Mutating a minibinder against a SnoaL-like protein

The target is a SnoaL-like protein from Silicimonas algicola, or possibly one domain of it.

Target sequence: MYETISSFLDDLSADMSYGDYAGVSERFFFPTIIFVVGRIIAVDTQEQLASIALAYGEELARAGMHGRRLKLNAVSLDREGRHVAHVTASYFDAAGDSLDESRFRYFLREVEGPLKIEMIEMIDLPSLLKDFGAPLLAIAR

The site lies mostly on strands, where the target's hydrophobic Ile33, Phe35, Ile40 and Met119 are accompanied by its charged Arg82, Arg105 and Glu121. Target loops add Asp44, Arg79 and Glu80.

The starting minibinder has 84 residues: MTLEELLEELREEAEKGNAKVTMLLVEKIKDKRKNMNVTPEEAIEIVEEFPEDAKVIETGGLDENKRAYRVEAEDKTLYIRIER

Co-folded model of the target and the binder:
Amino acid sequence: MYETISSFLDDLSADMSYGDYAGVSERFFFPTIIFVVGRIIAVDTQEQLASIALAYGEELARAGMHGRRLKLNAVSLDREGRHVAHVTASYFDAAGDSLDESRFRYFLREVEGPLKIEMIEMIDLPSLLKDFGAPLLAIAR
Amino acid sequence: MTLEELLEELREEAEKGNAKVTMLLVEKIKDKRKNMNVTPEEAIEIVEEFPEDAKVIETGGLDENKRAYRVEAEDKTLYIRIER
């Protein structure tokens, strides 16, 4: 299971790096629930999630980030049978220097096919985004 | 799990006084959404408005200090996270 989730995250990271936000959104169940500090966001459609991912990528690029790497730190199992991927995202500039890190938990389930993300917990946001969840707030009601 | 089991967890947290509760209430008919940061006591008042047979699904056993649930009824859904 660890290797399967690691490959899933590599594919997700590749889609995000190439700006394939439609491809990003196909890796999620809907509604997708996102937990941030002080807020819960329900994303109802692939189109909404793709818009959030695009907005998030544009904010990171504006802050000088040219790449993002996901590192799988651990996999656990919750009481509902979801795989919980504990992930660090590292953000780097065009020269490859690390600019920031953030921690996420992805909650994955195999319902009737491949793994997809059902929920995200954002433990912290990159410090370059002063208002946590700003791209999420622009799209979420 | 049951609605009463969720209520009992919230009552325990209300007595301890250390927990924070984040909620998203979705009213399906009007598609209205409300985010709230509340005390366990305030969360109890909202959860009690659900039918006794509302489906409660634990949505994240994130760790011992953070628990999340979905409370599902015909006309509304509550997403709740309890942090202590």
């Amino acid at each position: 299971m660890y290797e399967t989730i690691s490959s899933f995250l590599d594919d997700l990271s590749a889609d995000m790096s190439y700006g394939d936000y439609a491809g990003v959104s196909e890796r999620f169940f809907f509604p997708t629930i996102i937990f941030v500090v002080g807020r819960i966001i329900a994303v109802d459609t692939q189109e909404q999630l793709a818009s959030i991912a695009l907005a998030y990528g544009e904010e990171l690029a504006r802050a000088g980030m040219h790449g993002r790497r996901l590192k799988l730190n651990a996999v656990s199992l919750d009481r509902e049978g979801r795989h919980v991927a504990h992930v660090t995202a590292s953000y780097f500039d065009a020269a490859g220097d690390s600019l920031d890190e953030s921690r996420f938990r992805y909650f994955l389930r195999e319902v009737e096919g491949p793994l997809k993300i059902e929920m995200i917990e954002m433990i912290d946001l990159p410090s370059l985004l002063k208002d946590f969840g700003a791209p999420l707030l622009a799209i979420a009601r | 799990m049951t609605l009463e089991e969720l209520l009992e967890e919230l009552r325990e947290e209300a007595e301890k006084g250390n927990a924070k509760v984040t909620m998203l209430l979705v009213e399906k008919i009007k598609d209205k959404r409300k985010n709230m940061n509340v005390t366990p006591e305030e969360a109890i008042e909202i959860v009690e408005e659900f039918p006794e047979d509302a489906k409660v699904i634990e949505t994240g056993g994130l760790d011992e200090n953070k628990r999340a649930y979905r409370v599902e009824a015909e006309d509304k859904t509550l997403y709740i996270r309890i942090e202590r």

All structures and binding outcomes here are computed predictions, not measurements. Each variant is made from, and compared with, the best design so far, called the incumbent. Target residues are identified as such, and all others belong to the binder.

Give a verdict on L24W/R33Q/I80K: is predicted binding tighter, looser or the same?

Result: Far looser. In the incumbent, the strand residues Leu24 and, faintly, Ile80 touch target Ile40, while Arg33 forms a salt bridge with target Asp44. The variant cannot be placed reliably on the target, so its contacts are unknown and no single mutation can be blamed.

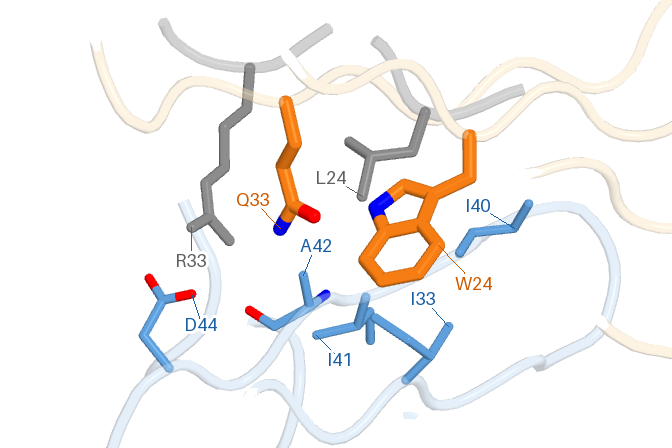
L24W/R33Q laid onto the earlier pose near target Ile40, Ala42 and Asp44, with old side chains gray, new ones orange and target residues blue. Here and below, any dashes link polar atoms that lie close in one sampled model; the description keeps to bonds found in a majority of the models.

If you tried L24Y/Y79F, what binding prediction would you anticipate?

Result: A large decline. Leu24 and Tyr79, on separate strands, both rest against target Ile40, and Tyr79 also meets target Ile33. Added bulk at 24 or the missing hydroxyl at 79 could matter, but there is no dependable pose to inspect.

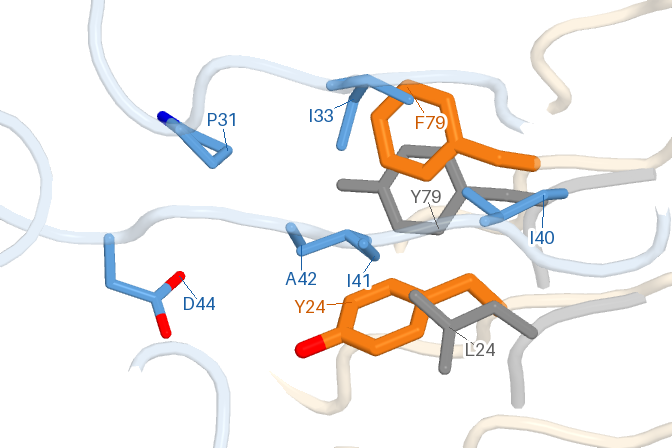
L24Y/Y79F with target Ile33, Ile40 and Ala42.

Does T22I do anything to predicted binding at all?

Result: Not really, and the starting design stays. On the first strand, isoleucine keeps threonine's packing against target Arg39 and Ile40 and adds target Gly38. Both side chains branch close to the backbone, which may make them interchangeable here.

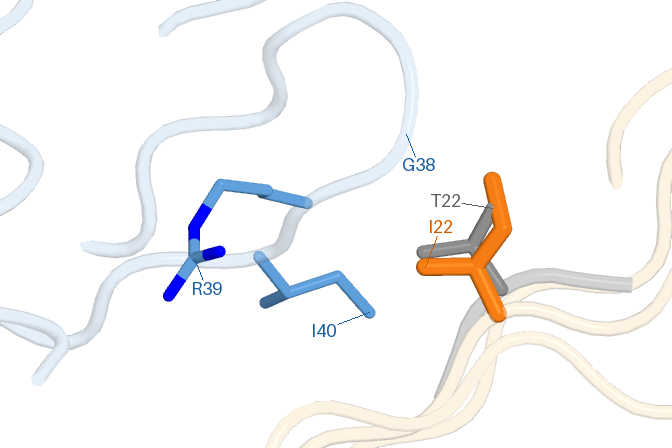
T22I beside target Gly38, Arg39 and Ile40.

Is modelled binding tighter, looser or the same with I57V?

Result: About the same, so the mutation is not kept. Ile57, on the third strand, leans on target Glu80, whereas the shorter valine makes no lasting contact. This meeting of hydrocarbon and acid appears to contribute little.

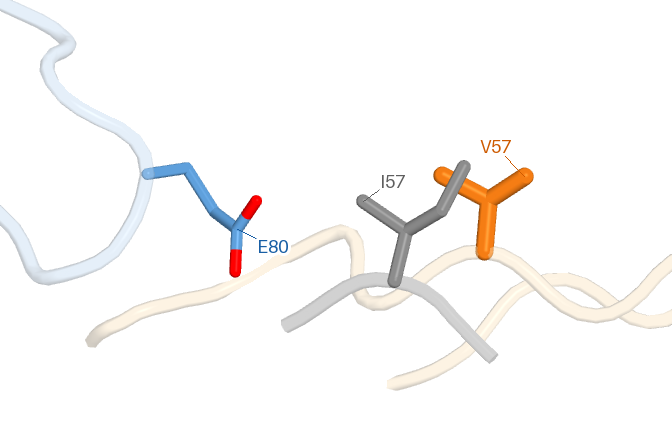
I57V near target Glu80.

What would you expect A68F/R81L to do to computed binding?

Result: An improvement, and this variant becomes the incumbent. On the fourth strand, Phe68 keeps alanine's contact with target Phe35 and also reaches target Met119. On the fifth, Leu81 gives up arginine's hydrogen bond to the backbone of target Val36 and only grazes target Phe35 and Ile40. The new ring plausibly covers the hydrophobic patch better, though neither mutation is tested alone.

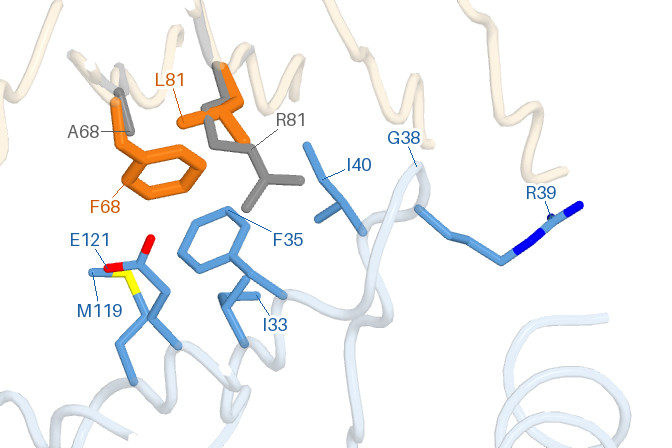
A68F/R81L with target Phe35, Ile40 and Met119.

Does L24F/I80F have any effect on predicted binding?

Result: Yes, it weakens it greatly. Phe24 touches target Ala42 as well as Ile40, and position 80 still only brushes target Ile40. Elsewhere, Tyr79 loses target Ile40 and Asp63 loses its salt bridge to target Arg105, suggesting that the added bulk disturbs the wider fit.

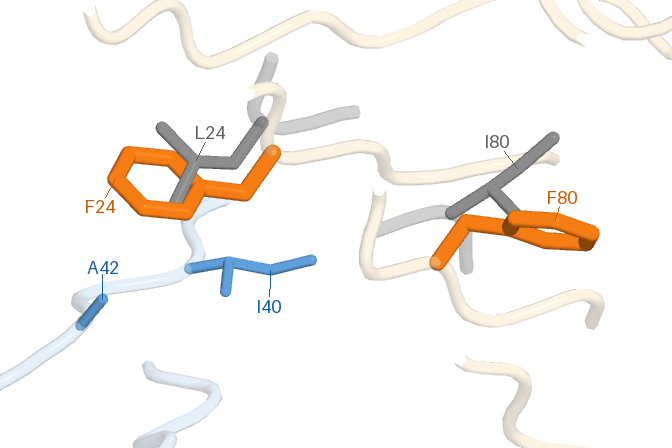
L24F/I80F near target Ile40 and Ala42.

Your verdict on T22N: tighter, looser or unchanged in the prediction?

Result: Looser. Threonine lies against target Arg39 and Ile40, but asparagine meets only target Gly38, and the link from Asp63 to target Arg105 disappears. Since isoleucine is tolerated, packing seems to matter more here than polarity.

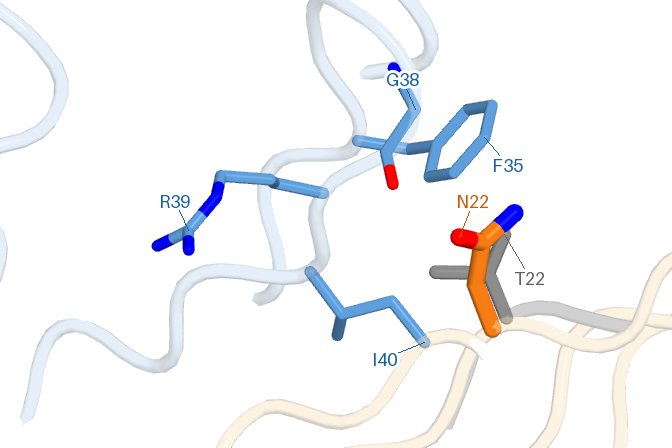
T22N beside target Gly38, Arg39 and Ile40.

If you tried T59I, what would you anticipate for modelled binding?

Result: Essentially no change, and the incumbent stays. This loop position touches target Met119 with either side chain. Ile59 adds a backbone hydrogen bond to target Arg82, without evident benefit.

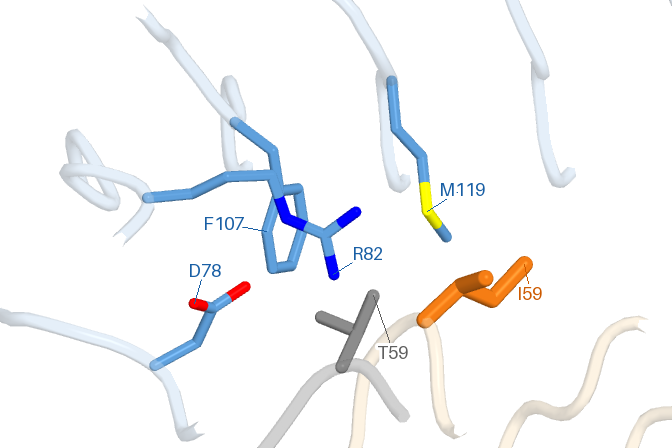
T59I with target Arg82, Phe107 and Met119.

Does N65E alter computed binding at all?

Result: Not really, it is neutral and is set aside. Neither asparagine nor glutamate at this loop position steadily engages the target, so the new charge presumably has no partner there.

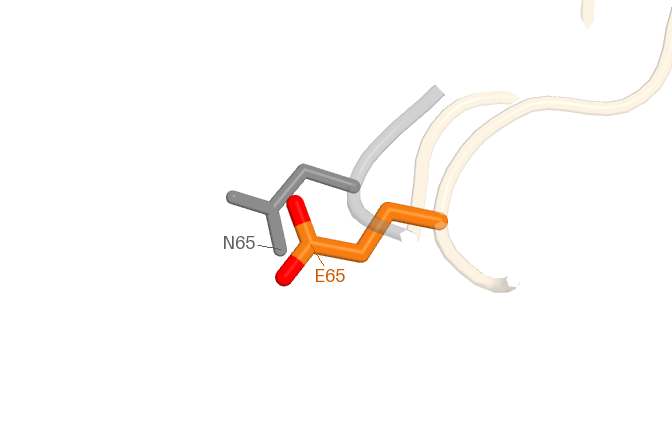
N65E, with no target residue close enough to draw.

Give a verdict on L24F/N35E: tighter, looser or the same predicted binding?

Result: Far looser. In the incumbent, Asn35 on the second strand lies against target Arg39 and hydrogen-bonds to the backbone of target Ile40, the residue that Leu24 covers. Glutamate is longer and lacks asparagine's hydrogen-bond donor, which may compound the bulk at 24, but the variant yields no trustworthy pose to check.

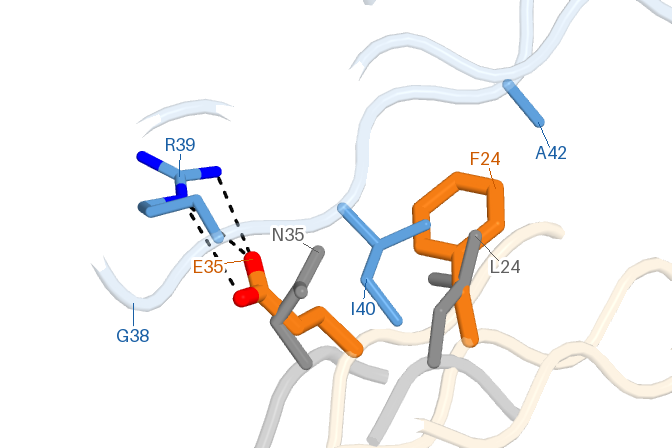
L24F/N35E near target Arg39, Ile40 and Ala42.

If you tried K66S, what outcome would you expect for modelled binding?

Result: A large improvement, making this the incumbent. Lys66, on the fourth strand, pairs with target Glu121, while serine has no steady partner. The binder shifts, losing the salt bridges from Glu58 to target Arg79 and from Asp63 to target Arg105. In exchange, the backbones of Gly60 and Gly61 hydrogen-bond to target Arg82, and Leu62 settles on target Phe35. Removing the long lysine may free this loop to seat better.

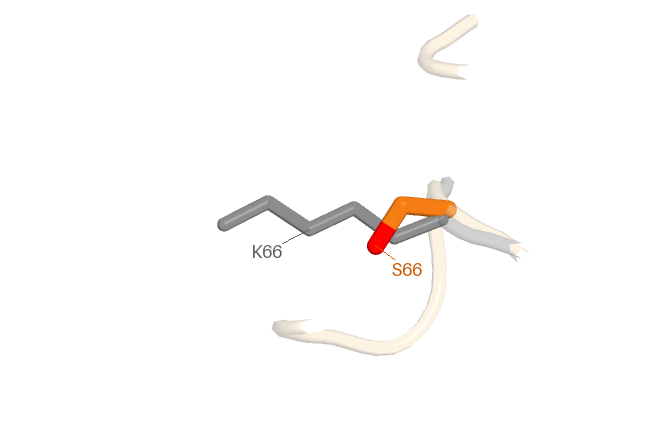
K66S, with the old binder laid onto the new pose and no target residue close enough to draw.

Does D31L/L62Y/E64Y do anything to computed binding?

Result: Yes, it weakens it. Leu62 nestles against target Phe35, Phe107 and Glu121, and its backbone hydrogen-bonds to target Arg105. Tyrosine loses both that bond and target Phe107, while positions 31 and 64 give up only glancing contacts. Thr59 and Phe68 pick up contacts, but not enough to compensate. A poor fit at 62 is the likeliest cause, although it is not isolated.

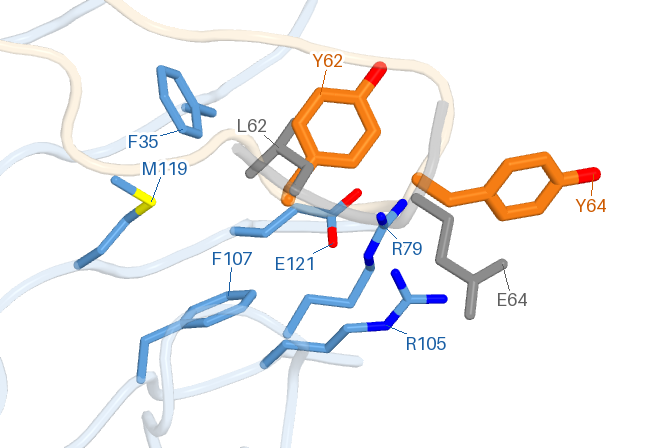
L62Y/E64Y with target Phe35, Arg105, Phe107 and Glu121.

Is predicted binding tighter, looser or the same with K16E/M23L/T59I?

Result: Tighter, and all three mutations join the incumbent. Position 16, in the first helix, has no lasting target contact either way, and position 23 still just skims target Ile40. Unlike threonine in this pose, Ile59 brushes several target residues, including Arg82, Glu118 and Met119, and Phe68 now reaches target Ile40. T59I was neutral before the pose shifted, and the contacts do not reveal which mutation helps now.

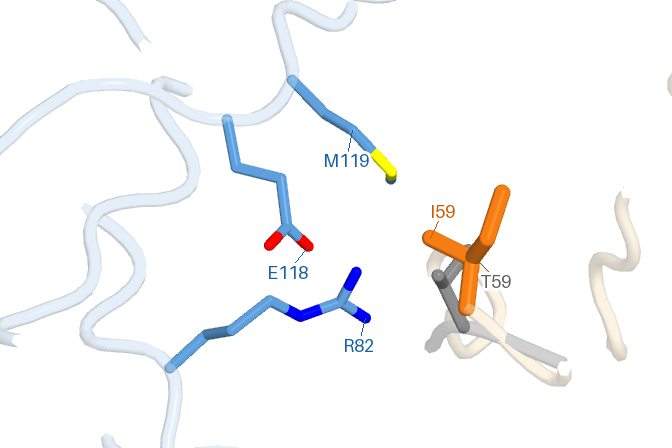
T59I beside target Arg82, Glu118 and Met119.

What would you anticipate for computed binding with R33Y/I59Y?

Result: A decline. Arg33, on the second strand, pairs with target Asp44 and hydrogen-bonds to the backbones of target Ala42 and Ala140. Uncharged tyrosine retains only packing against target Arg141. Tyr59 rests on target Glu118 and Met119 and makes a backbone hydrogen bond to target Arg82, but Gly60 loses its own. The lost polar links probably outweigh the new contacts.

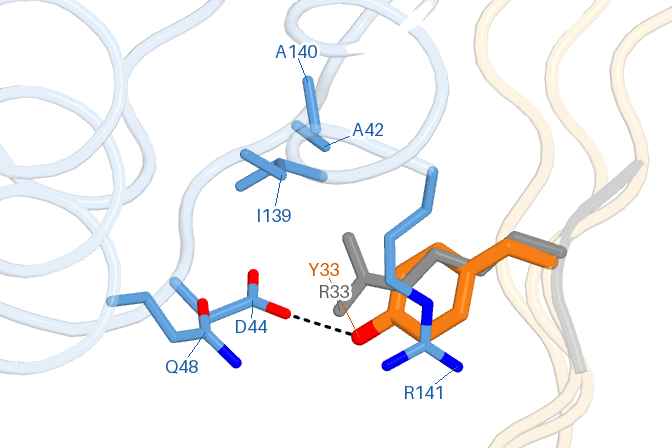
R33Y near target Ala42, Asp44, Ala140 and Arg141.

Does D31T/F68V affect modelled binding at all?

Result: Yes, it weakens it. Phe68 spans target Ile33, Phe35, Ile40 and Met119, of which valine reaches only Phe35. Asn37 and Ile59 gain contacts, while Leu62 loses its bond to target Arg105. Since Asp31 hardly meets the target, the missing ring is the more plausible explanation.

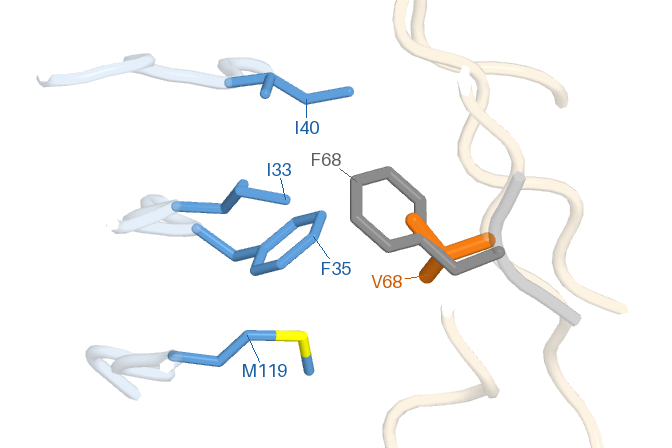
F68V with target Ile33, Phe35, Ile40 and Met119.

Your verdict on L24F by itself: tighter, looser or the same predicted binding?

Result: Looser. Both side chains touch target Ile40, Ile41 and Ala42, but the neighbors suffer. Thr22 loses target Arg39, Arg33 its hydrogen bond to target Ala42, and Tyr79 its packing on target Ile40. The ring appears too bulky, consistent with every variant carrying an aromatic residue here.

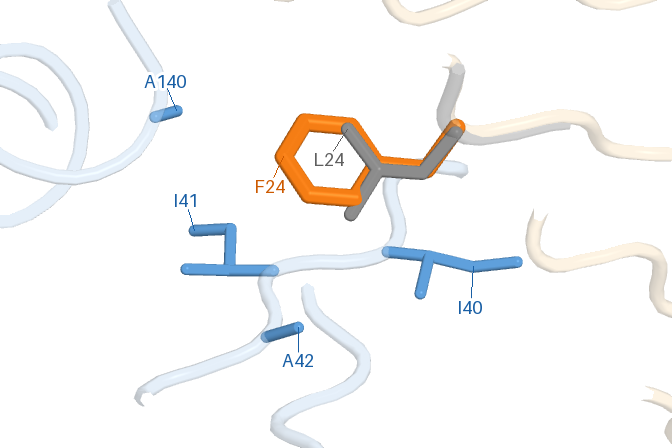
L24F beside target Ile40, Ile41 and Ala42.

If you tried R33N/L62Y/R70V, what would the binding prediction show?

Result: A large decline. Asn33 reduces arginine's network to a hydrogen bond with target Asp44. Tyr62 meets target Phe35 and Val37 but leaves target Arg105, Phe107 and Glu121, and Val70 drops a faint contact with target Pro31. The binder moves, gaining salt bridges through Lys55 and Glu72 while Gly60 lets go of target Arg82. Disturbing two anchors together may explain the size of the loss.

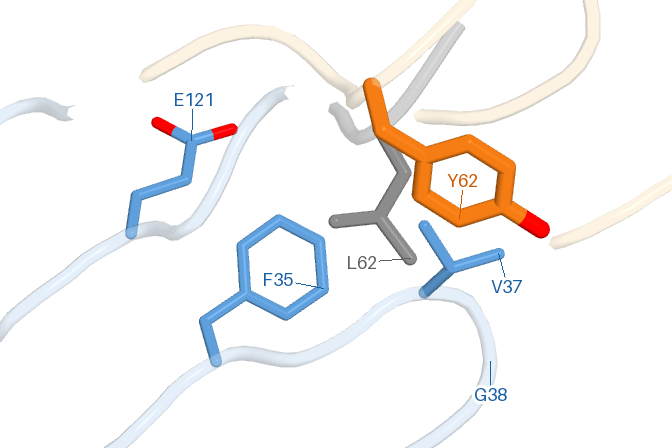
L62Y, with the old binder laid onto the new pose, near target Phe35, Val37 and Glu121.

Does L23T/L24Q/G61D change computed binding?

Result: Yes, it weakens it greatly. Position 23 remains marginal, and Gln24 trades packing on target Ile41 and Ala42 for hydrogen bonds to the target's backbone. Asp61 forms a salt bridge with target Arg79, but positions 60 and 61 both lose their backbone bonds to target Arg82. The loop may need glycine's flexibility, and position 24 a nonpolar side chain, though the effects cannot be separated.

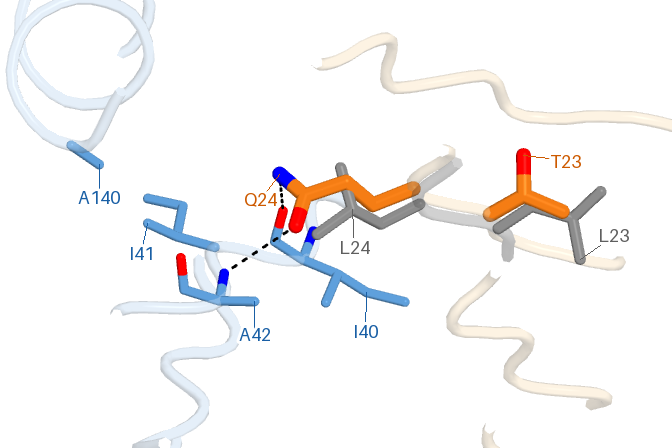
L23T/L24Q with target Ile40, Ile41 and Ala42.

The best design overall carries K16E/M23L/T59I/K66S/A68F/R81L. It is predicted to bind far better than the starting design, with a confidently modelled interface.

Final sequence: MTLEELLEELREEAEEGNAKVTLLLVEKIKDKRKNMNVTPEEAIEIVEEFPEDAKVIEIGGLDENSRFYRVEAEDKTLYILIER

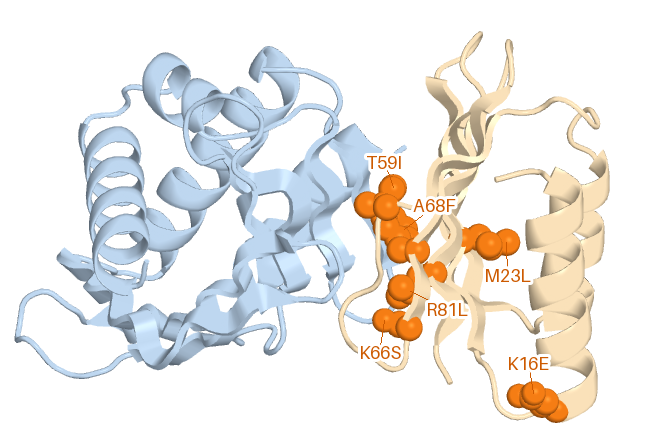
The final complex, with the target pale blue, the binder pale orange and side chains that differ from the start as orange spheres.

What does this target want from a binder? The predictions favor well-fitted hydrophobic cover for its strands. That means phenylalanine at 68 across target Ile33, Phe35, Ile40 and Met119, leucine at 24 along target Ile40 to Ala42, and leucine at 62 against target Phe35 and Phe107. Tyr79, Leu81 and a threonine or isoleucine at 22 complete the packing.

They also favor keeping Arg33 paired with target Asp44, Asn35 and Asn37 bonded to the target's backbone, and Gly60 and Gly61 holding target Arg82, a loop arrangement that appears with serine in place of lysine at 66. They argue against aromatic bulk at 24 and asparagine at 22. Less certainly, because these mutations come in combinations, they discourage glutamine at 24, tyrosine at 62, a small residue at 68 and replacing Arg33 or Gly61. Extra salt bridges are no reliable route to tighter predicted binding when they cost packing or backbone hydrogen bonds.